# Editing a minibinder against an Imm33 domain protein

A phenylalanine lies among valines and a leucine on the surface of our target, a bacterial immunity protein Imm33 domain-containing protein. Together they form a hydrophobic patch in a site otherwise rich in acidic side chains.

Target sequence: MSTKSFKIAAENIKPLAPGRGACVATDMITVQGLPVRFMYREAPRDANDSGWAFFSGEETDDYVDDAKNLGVYDVNTIANYDPSIVDYLDAPVGSAFEKPAGNKKFVIAEED

Starting binder, 63 residues: EEEEEEERSPSWLEEIEEIRKSPNNTVSLGSDGRVYSKEVVLRVLETFLRYGRRRILRYLRRR

Folding the sequences together gives this model.
Amino acid sequence: MSTKSFKIAAENIKPLAPGRGACVATDMITVQGLPVRFMYREAPRDANDSGWAFFSGEETDDYVDDAKNLGVYDVNTIANYDPSIVDYLDAPVGSAFEKPAGNKKFVIAEED
Amino acid sequence: EEEEEEERSPSWLEEIEEIRKSPNNTVSLGSDGRVYSKEVVLRVLETFLRYGRRRILRYLRRR
Repeated sequence: MSTKSFKIAAENIKPLAPGRGACVATDMITVQGLPVRFMYREAPRDANDSGWAFFSGEETDDYVDDAKNLGVYDVNTIANYDPSIVDYLDAPVGSAFEKPAGNKKFVIAEED
Repeated sequence: EEEEEEERSPSWLEEIEEIRKSPNNTVSLGSDGRVYSKEVVLRVLETFLRYGRRRILRYLRRR
């Protein structure tokens, strides 16, 4: 029994980006159903880690620092919540993308 | 501890410890029924805390 009320039931998950490993995403995507507006890739630590993390852009610092608001998912699961990430999943380690307001495509996020 | 005030919240440390000491090998919440080993989940979360957390916080403060 899940403690979270996910927006997409397991039987409705399609293979949009299978076999890419685990990632981190906030409940704003999987529970509240908001689109991904910020994502980045860190170095994978093994074959089962994609290195990706996905965020709605509506989080606060305190929200992100509360572990109950985040979960570990298959990348394919997050692709079902927002298929616009799929074209970016082969980006090199270190990449970061953001989706400007009203835009369906990610652009390279500003880094320091 | 001082590092908890700046880098990590007590909630993250508690969640990682709960996973580490659980007798079950749970832990992906992948809604397609996919489950990752405890080791993979811990590694993903530790990578987030060590490296990724700063990237999201920087983004949130910049936007």

That phenylalanine is target Phe55, and the binder's third helix covers it with Phe48 and Ile56. Every edit below is made to the binder, starting from the running best, and is carried forward only if the design improves. All structures and binding effects here come from computation rather than measurement.

## Aspartate 32 to leucine

Binder Asp32 sits in a loop against target Ile13, near the like charge of target Asp74. Under this edit, predicted affinity does not move. Leucine removes the charge but only grazes Ile13, which suggests that the repulsion costs little.

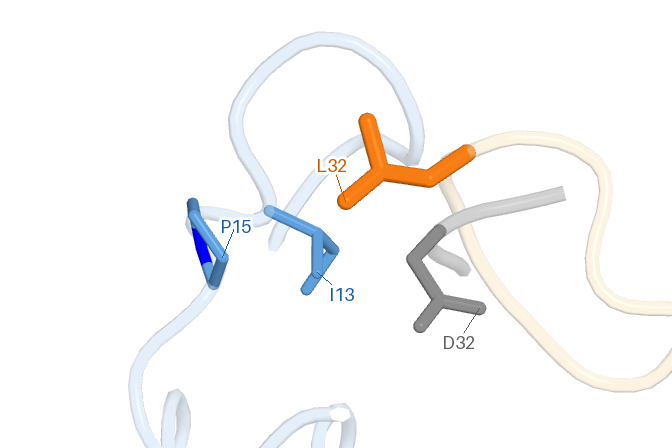
Aspartate 32 to leucine, with the old binder overlaid on the new pose, the old side chain gray, the new one orange, and target Ile13 and Pro15 blue. Each close-up shows one of several predicted models, with close polar atoms joined by dashes; the description keeps to bonds found in a majority of the models.

## Leucine 60 to histidine

Leu60, late in the binder's third helix, rests against target Glu59 and Thr60. The likely effect of histidine is that modelled binding gets weaker. It keeps both neighbours and hydrogen bonds to the Glu59 backbone, but binder Arg63 loses its bond to target Gly57. The ring may unsettle the helix end.

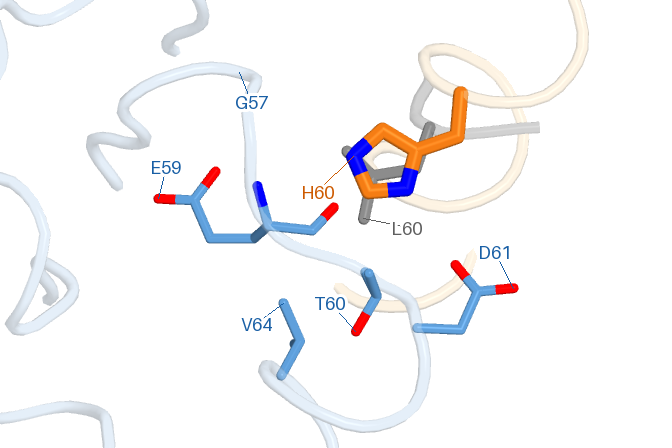
Leucine 60 to histidine, beside target Gly57, Glu59 and Thr60.

## Arginine 43 to glutamate and tyrosine 51 to glutamate

On the same helix, Arg43 touches target Arg45 and forms a salt bridge with Asp46, while binder Tyr51 skims target Glu42 and Arg45. With both edits, the target is expected to find the binder an unchanged partner. Glu43 still touches Arg45, but the bridge is gone and the glutamates lie near target Asp49 and Glu42. These contacts do not explain the tolerance.

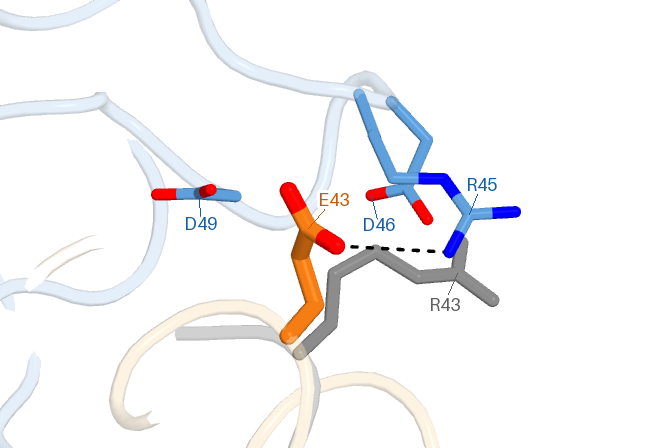
Arginine 43 to glutamate, with target Arg45, Asp46 and Asp49.

## Valine 40 to asparagine

Val40, in the binder's third helix, meets target Asn48. Under this edit, computed affinity moves downward. Asparagine retains that contact, and binder Ser31 gains a hydrogen bond to target Tyr81. The new amide may give up water without finding a bonding partner on the target.

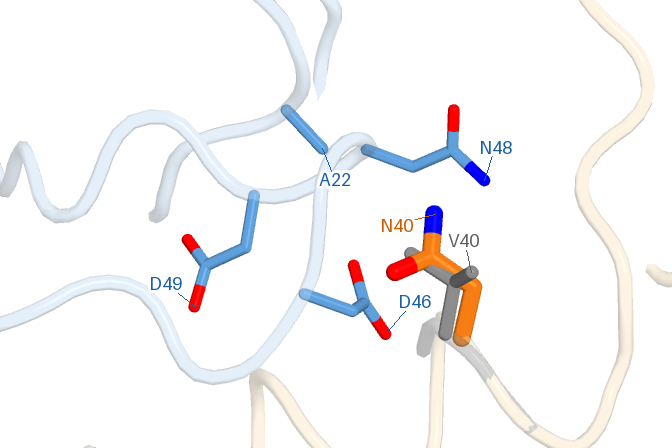
Valine 40 to asparagine, near target Ala22, Asn48 and Asp49.

## Arginine 34 to glycine and arginine 63 to leucine

Arg34, on the binder's second strand, pairs with target Asp74, and the binder's terminal Arg63 bonds to the target backbone at Gly57 and Glu59. The likely effect is that modelled binding gets neither stronger nor weaker. Gly34 has no lasting target contact, and Leu63 simply leans on Gly57. Both arginines seem dispensable, although a new contact between binder Leu57 and target Val64 may compensate.

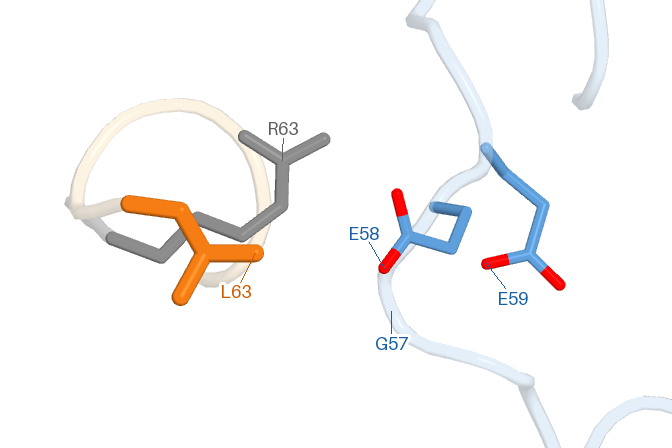
Arginine 63 to leucine, beside target Gly57, Glu58 and Glu59.

## Tyrosine 36 to asparagine

Tyr36, also on the second strand, hydrogen bonds to target Gly21, Ala22 and Asp74 and touches Asn48. If asparagine is engineered in, the binder is predicted to remain an equally tight partner. Asn36 loses steady contact, but binder Leu29 and the Gly33 backbone now engage Asp74, perhaps offsetting the loss.

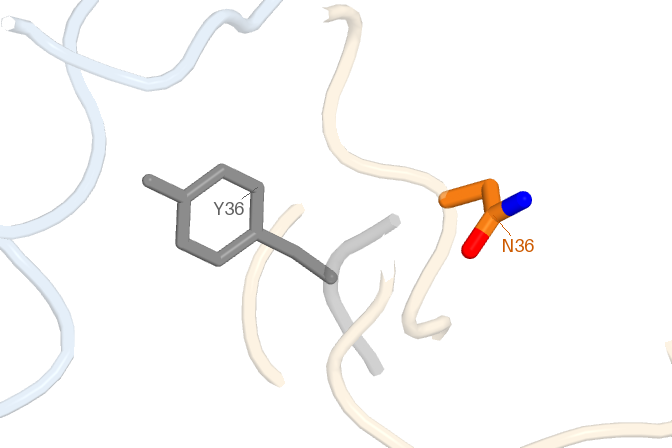
Tyrosine 36 to asparagine, with the old binder overlaid on the new pose and no target residue near enough to draw.

## Aspartate 32 to threonine

We return to binder Asp32, beside target Ile13 and Asp74. Under this edit, predicted affinity stays level. Threonine reaches both Ile13 and target Thr77, so even with added packing, removing this charge seems to offer little.

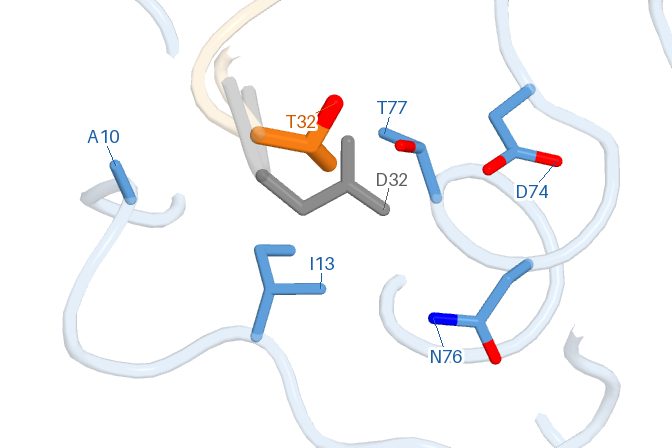
Aspartate 32 to threonine, among target Ile13, Asp74 and Thr77.

## Serine 11 to alanine

Ser11, in the binder's second helix, hydrogen bonds to the backbone of target Ala67. The expected effect is that binding neither strengthens nor weakens. Alanine lacks the hydroxyl and only brushes target Asp65 and Ala67. Water may readily replace the lost bond.

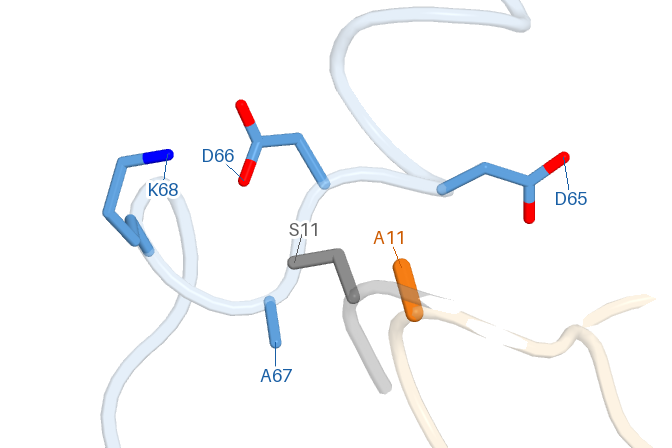
Serine 11 to alanine, near target Asp65, Asp66 and Ala67.

## Arginine 61 to asparagine

Arg61, near the end of the binder's third helix, forms a salt bridge with target Asp61. With asparagine there, the target is predicted to find an unchanged partner. The shorter side chain hardly reaches Asp61. Water competes well for surface charges, which may explain why the bridge is expendable.

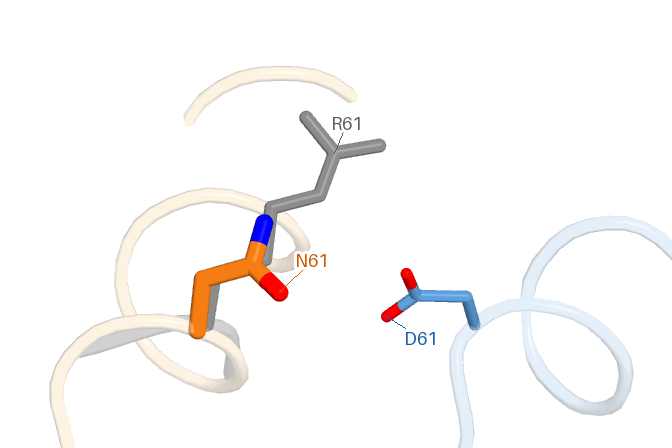
Arginine 61 to asparagine, opposite target Asp61.

## Arginine 43 to asparagine

Binder Arg43 lies against target Arg45 while pairing with Asp46. Under this edit, predicted affinity moves upward, and this design becomes the running best. Asparagine keeps the Arg45 contact and hydrogen bonds to Asp46. A neutral amide plausibly suits this loop of mixed charge, where arginine and glutamate each meet a like-charged neighbour.

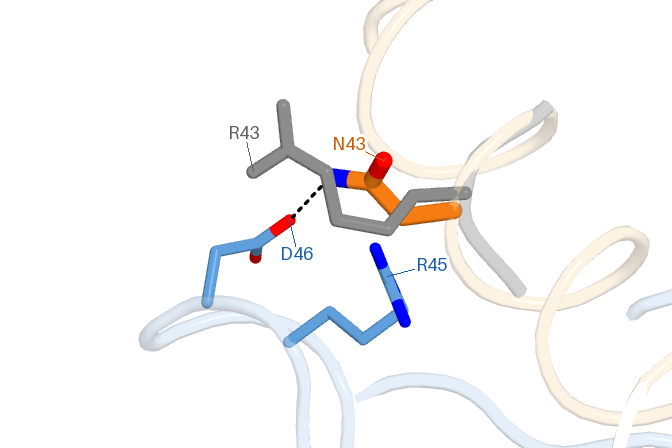
Arginine 43 to asparagine, with target Arg45 and Asp46.

## Valine 40 to tyrosine

With Asn43 carried forward, binder Val40 still rests on target Asn48. The likely effect of tyrosine is that modelled binding gets weaker. It bonds to the target backbone at Ala22 and Asn48, but binder Tyr36 loses its packing against Ala22, and binder Phe48 parts from target Val64. Taken with the asparagine result, this suggests a position suited to a small nonpolar side chain.

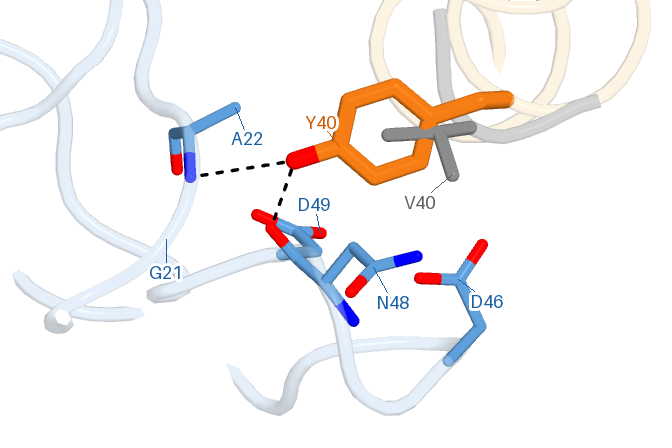
Valine 40 to tyrosine, near target Gly21, Ala22 and Asn48.

## Arginine 63 to lysine

Binder Arg63 hydrogen bonds to the target backbone at Gly57 and Glu59. If lysine is engineered in, the binder is expected to be no tighter or looser a partner. Lysine holds only Gly57, again suggesting that the terminal bonds contribute little.

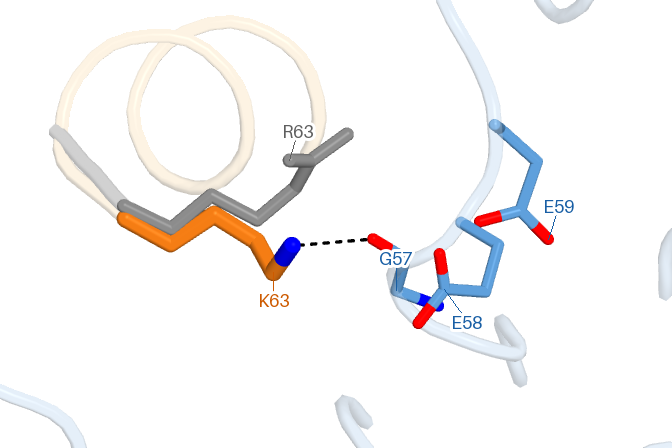
Arginine 63 to lysine, beside target Gly57, Glu58 and Glu59.

## Glycine 30 to proline and serine 31 to asparagine

In the loop between the binder's strands, Gly30 grazes target Phe6, while Ser31 touches Phe6 and shares a backbone hydrogen bond with target Ala10. Under these edits, computed affinity moves upward, and both join the running best.

Pro30 lies against target Phe6 and Tyr73. Asn31 gives up the Ala10 bond but contacts target Phe6, Tyr73, Thr77 and Tyr81, hydrogen bonding to Tyr81 and the Ile8 backbone. Proline may stiffen the loop while the amide anchors it among the aromatic rings, but neither edit is tested alone.

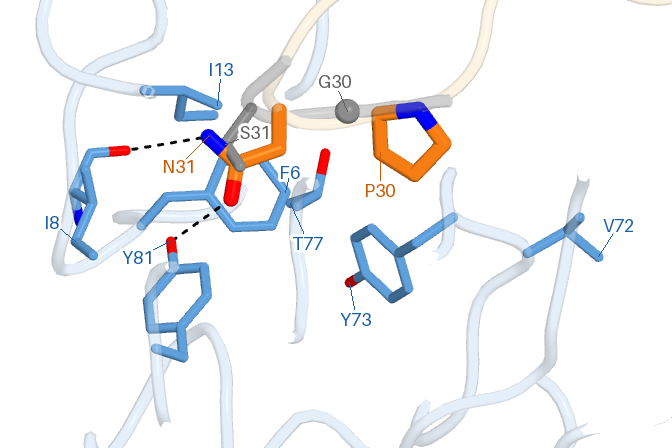
Glycine 30 to proline and serine 31 to asparagine, among target Phe6, Ile8, Tyr73, Thr77 and Tyr81.

## Aspartate 32 to glycine and phenylalanine 48 to proline

Binder Asp32 now hydrogen bonds to target Thr77, and binder Phe48 covers target Val24, Phe55, Val64 and Leu70. The predicted effect of the pair is that binding gets weaker. Gly32 makes only glancing contacts. Pro48 gains a backbone hydrogen bond with target Tyr40 but retains only Val24 from the patch. Losing the aromatic ring and putting proline in a helix are plausible causes, though glycine may also loosen the loop.

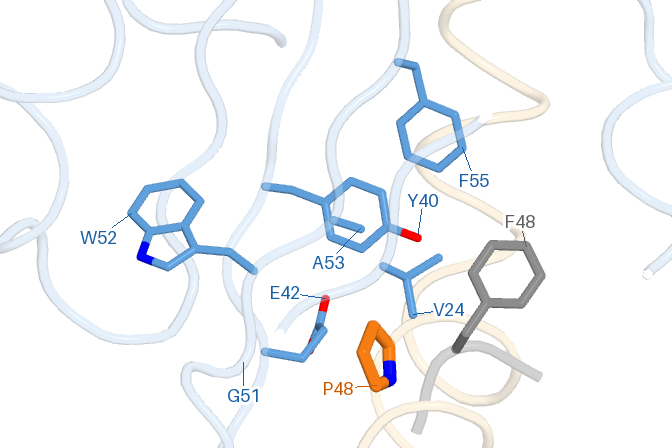
Phenylalanine 48 to proline, with target Val24, Tyr40 and Phe55.

## Tryptophan 12 to histidine

Trp12, in the binder's second helix, bonds to the backbone of target Val64 and touches Asp65, Ala67 and Leu70. If histidine is engineered in, the target is predicted to find a far tighter partner, and this design becomes the running best.

Histidine preserves all those contacts, and binder Ser11 now meets target Asp66. A smaller ring that still offers an NH may let the helix settle more comfortably, but so modest a change in contacts does not explain the size of the gain.

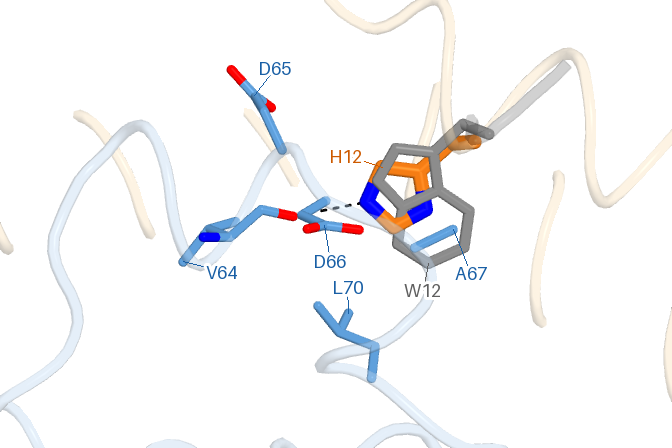
Tryptophan 12 to histidine, beside target Val64, Asp65, Asp66, Ala67 and Leu70.

## Leucine 60 to serine

In the running best, Leu60 rests against target Gly57 and Glu59. Under this edit, predicted affinity does not move. Serine trades that packing for a bond to the Glu59 backbone, and binder Arg62 engages target Glu98 and Glu110. Histidine here makes the same bond yet fares worse, so its bulky ring is the likelier problem.

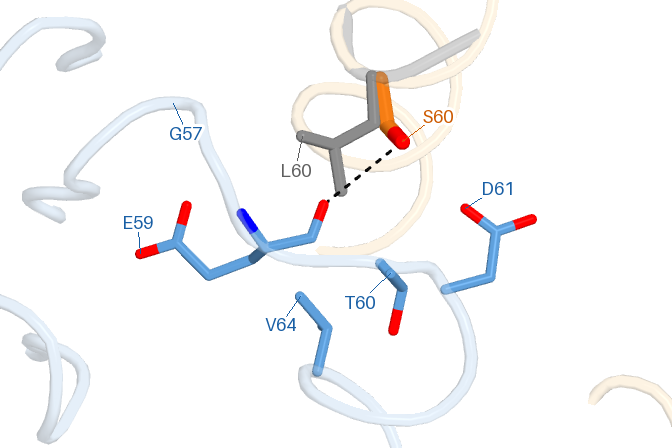
Leucine 60 to serine, near target Gly57, Glu59 and Thr60.

## Histidine 12 to tyrosine and leucine 45 to phenylalanine

Binder His12 bonds to the target's Val64 backbone beside Leu70, and Leu45 in the binder's third helix touches target Val72. The likely effect of these edits is that modelled binding gets weaker. Tyr12 keeps the bond and adds target Asp66, and Phe45 adds Leu70, but binder Ser11 and Glu15 lose their packing against Asp66 and Ala67. The larger rings may crowd each other around Leu70, though either edit could be responsible.

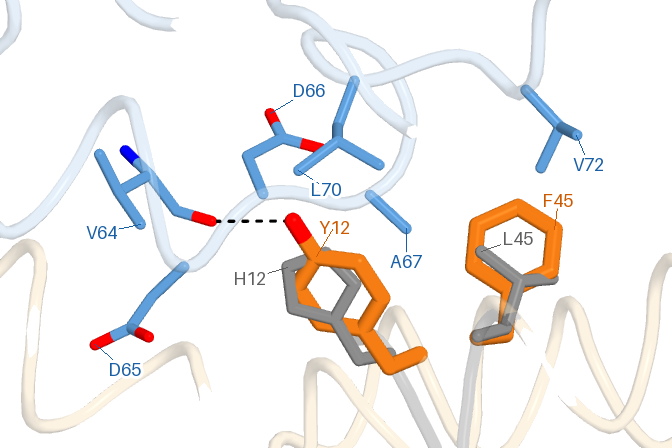
Histidine 12 to tyrosine and leucine 45 to phenylalanine, with target Val64, Asp66, Ala67, Leu70 and Val72.

## The overall best design

The best design combines tryptophan 12 to histidine, glycine 30 to proline, serine 31 to asparagine and arginine 43 to asparagine. It is predicted to bind far better than the start, and its interface is modelled with confidence.

Final sequence: EEEEEEERSPSHLEEIEEIRKSPNNTVSLPNDGRVYSKEVVLNVLETFLRYGRRRILRYLRRR

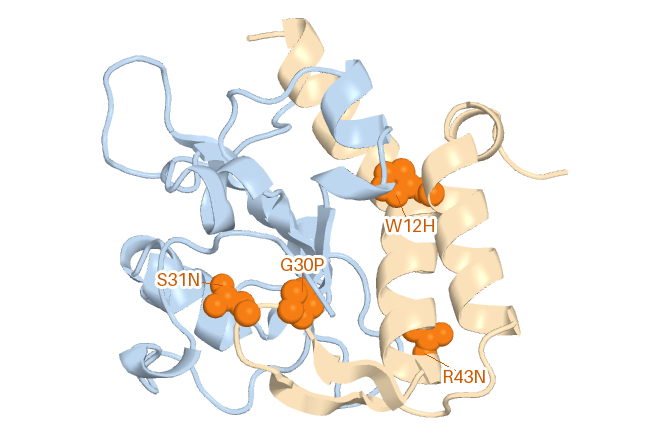
The whole final complex, with the target pale blue, the binder pale orange and side chains that differ from the start as orange spheres.

## What this target wants

The predictions favor a compact hydrogen-bonding ring at binder position 12, where histidine meets the target's Val64 backbone. They also favor a neutral amide at 43, beside target Arg45 and Asp46, and proline with asparagine at 30 and 31, against target Phe6, Tyr73 and Tyr81. The favored design keeps a small nonpolar valine at 40 and covers the patch around target Phe55 with Phe48 and Ile56, although Phe48 is edited only in a pair and Ile56 is untested.

The salt bridges from binder positions 34 and 61 appear expendable, and positions 11, 32, 36 and 63 tolerate some substitution. The predictions advise against asparagine or tyrosine at 40, histidine at 60, glycine at 32 combined with proline at 48, and larger rings at 12 and 45 together. They favor side chains that fit without displacing their neighbours over those that simply add a hydrogen bond.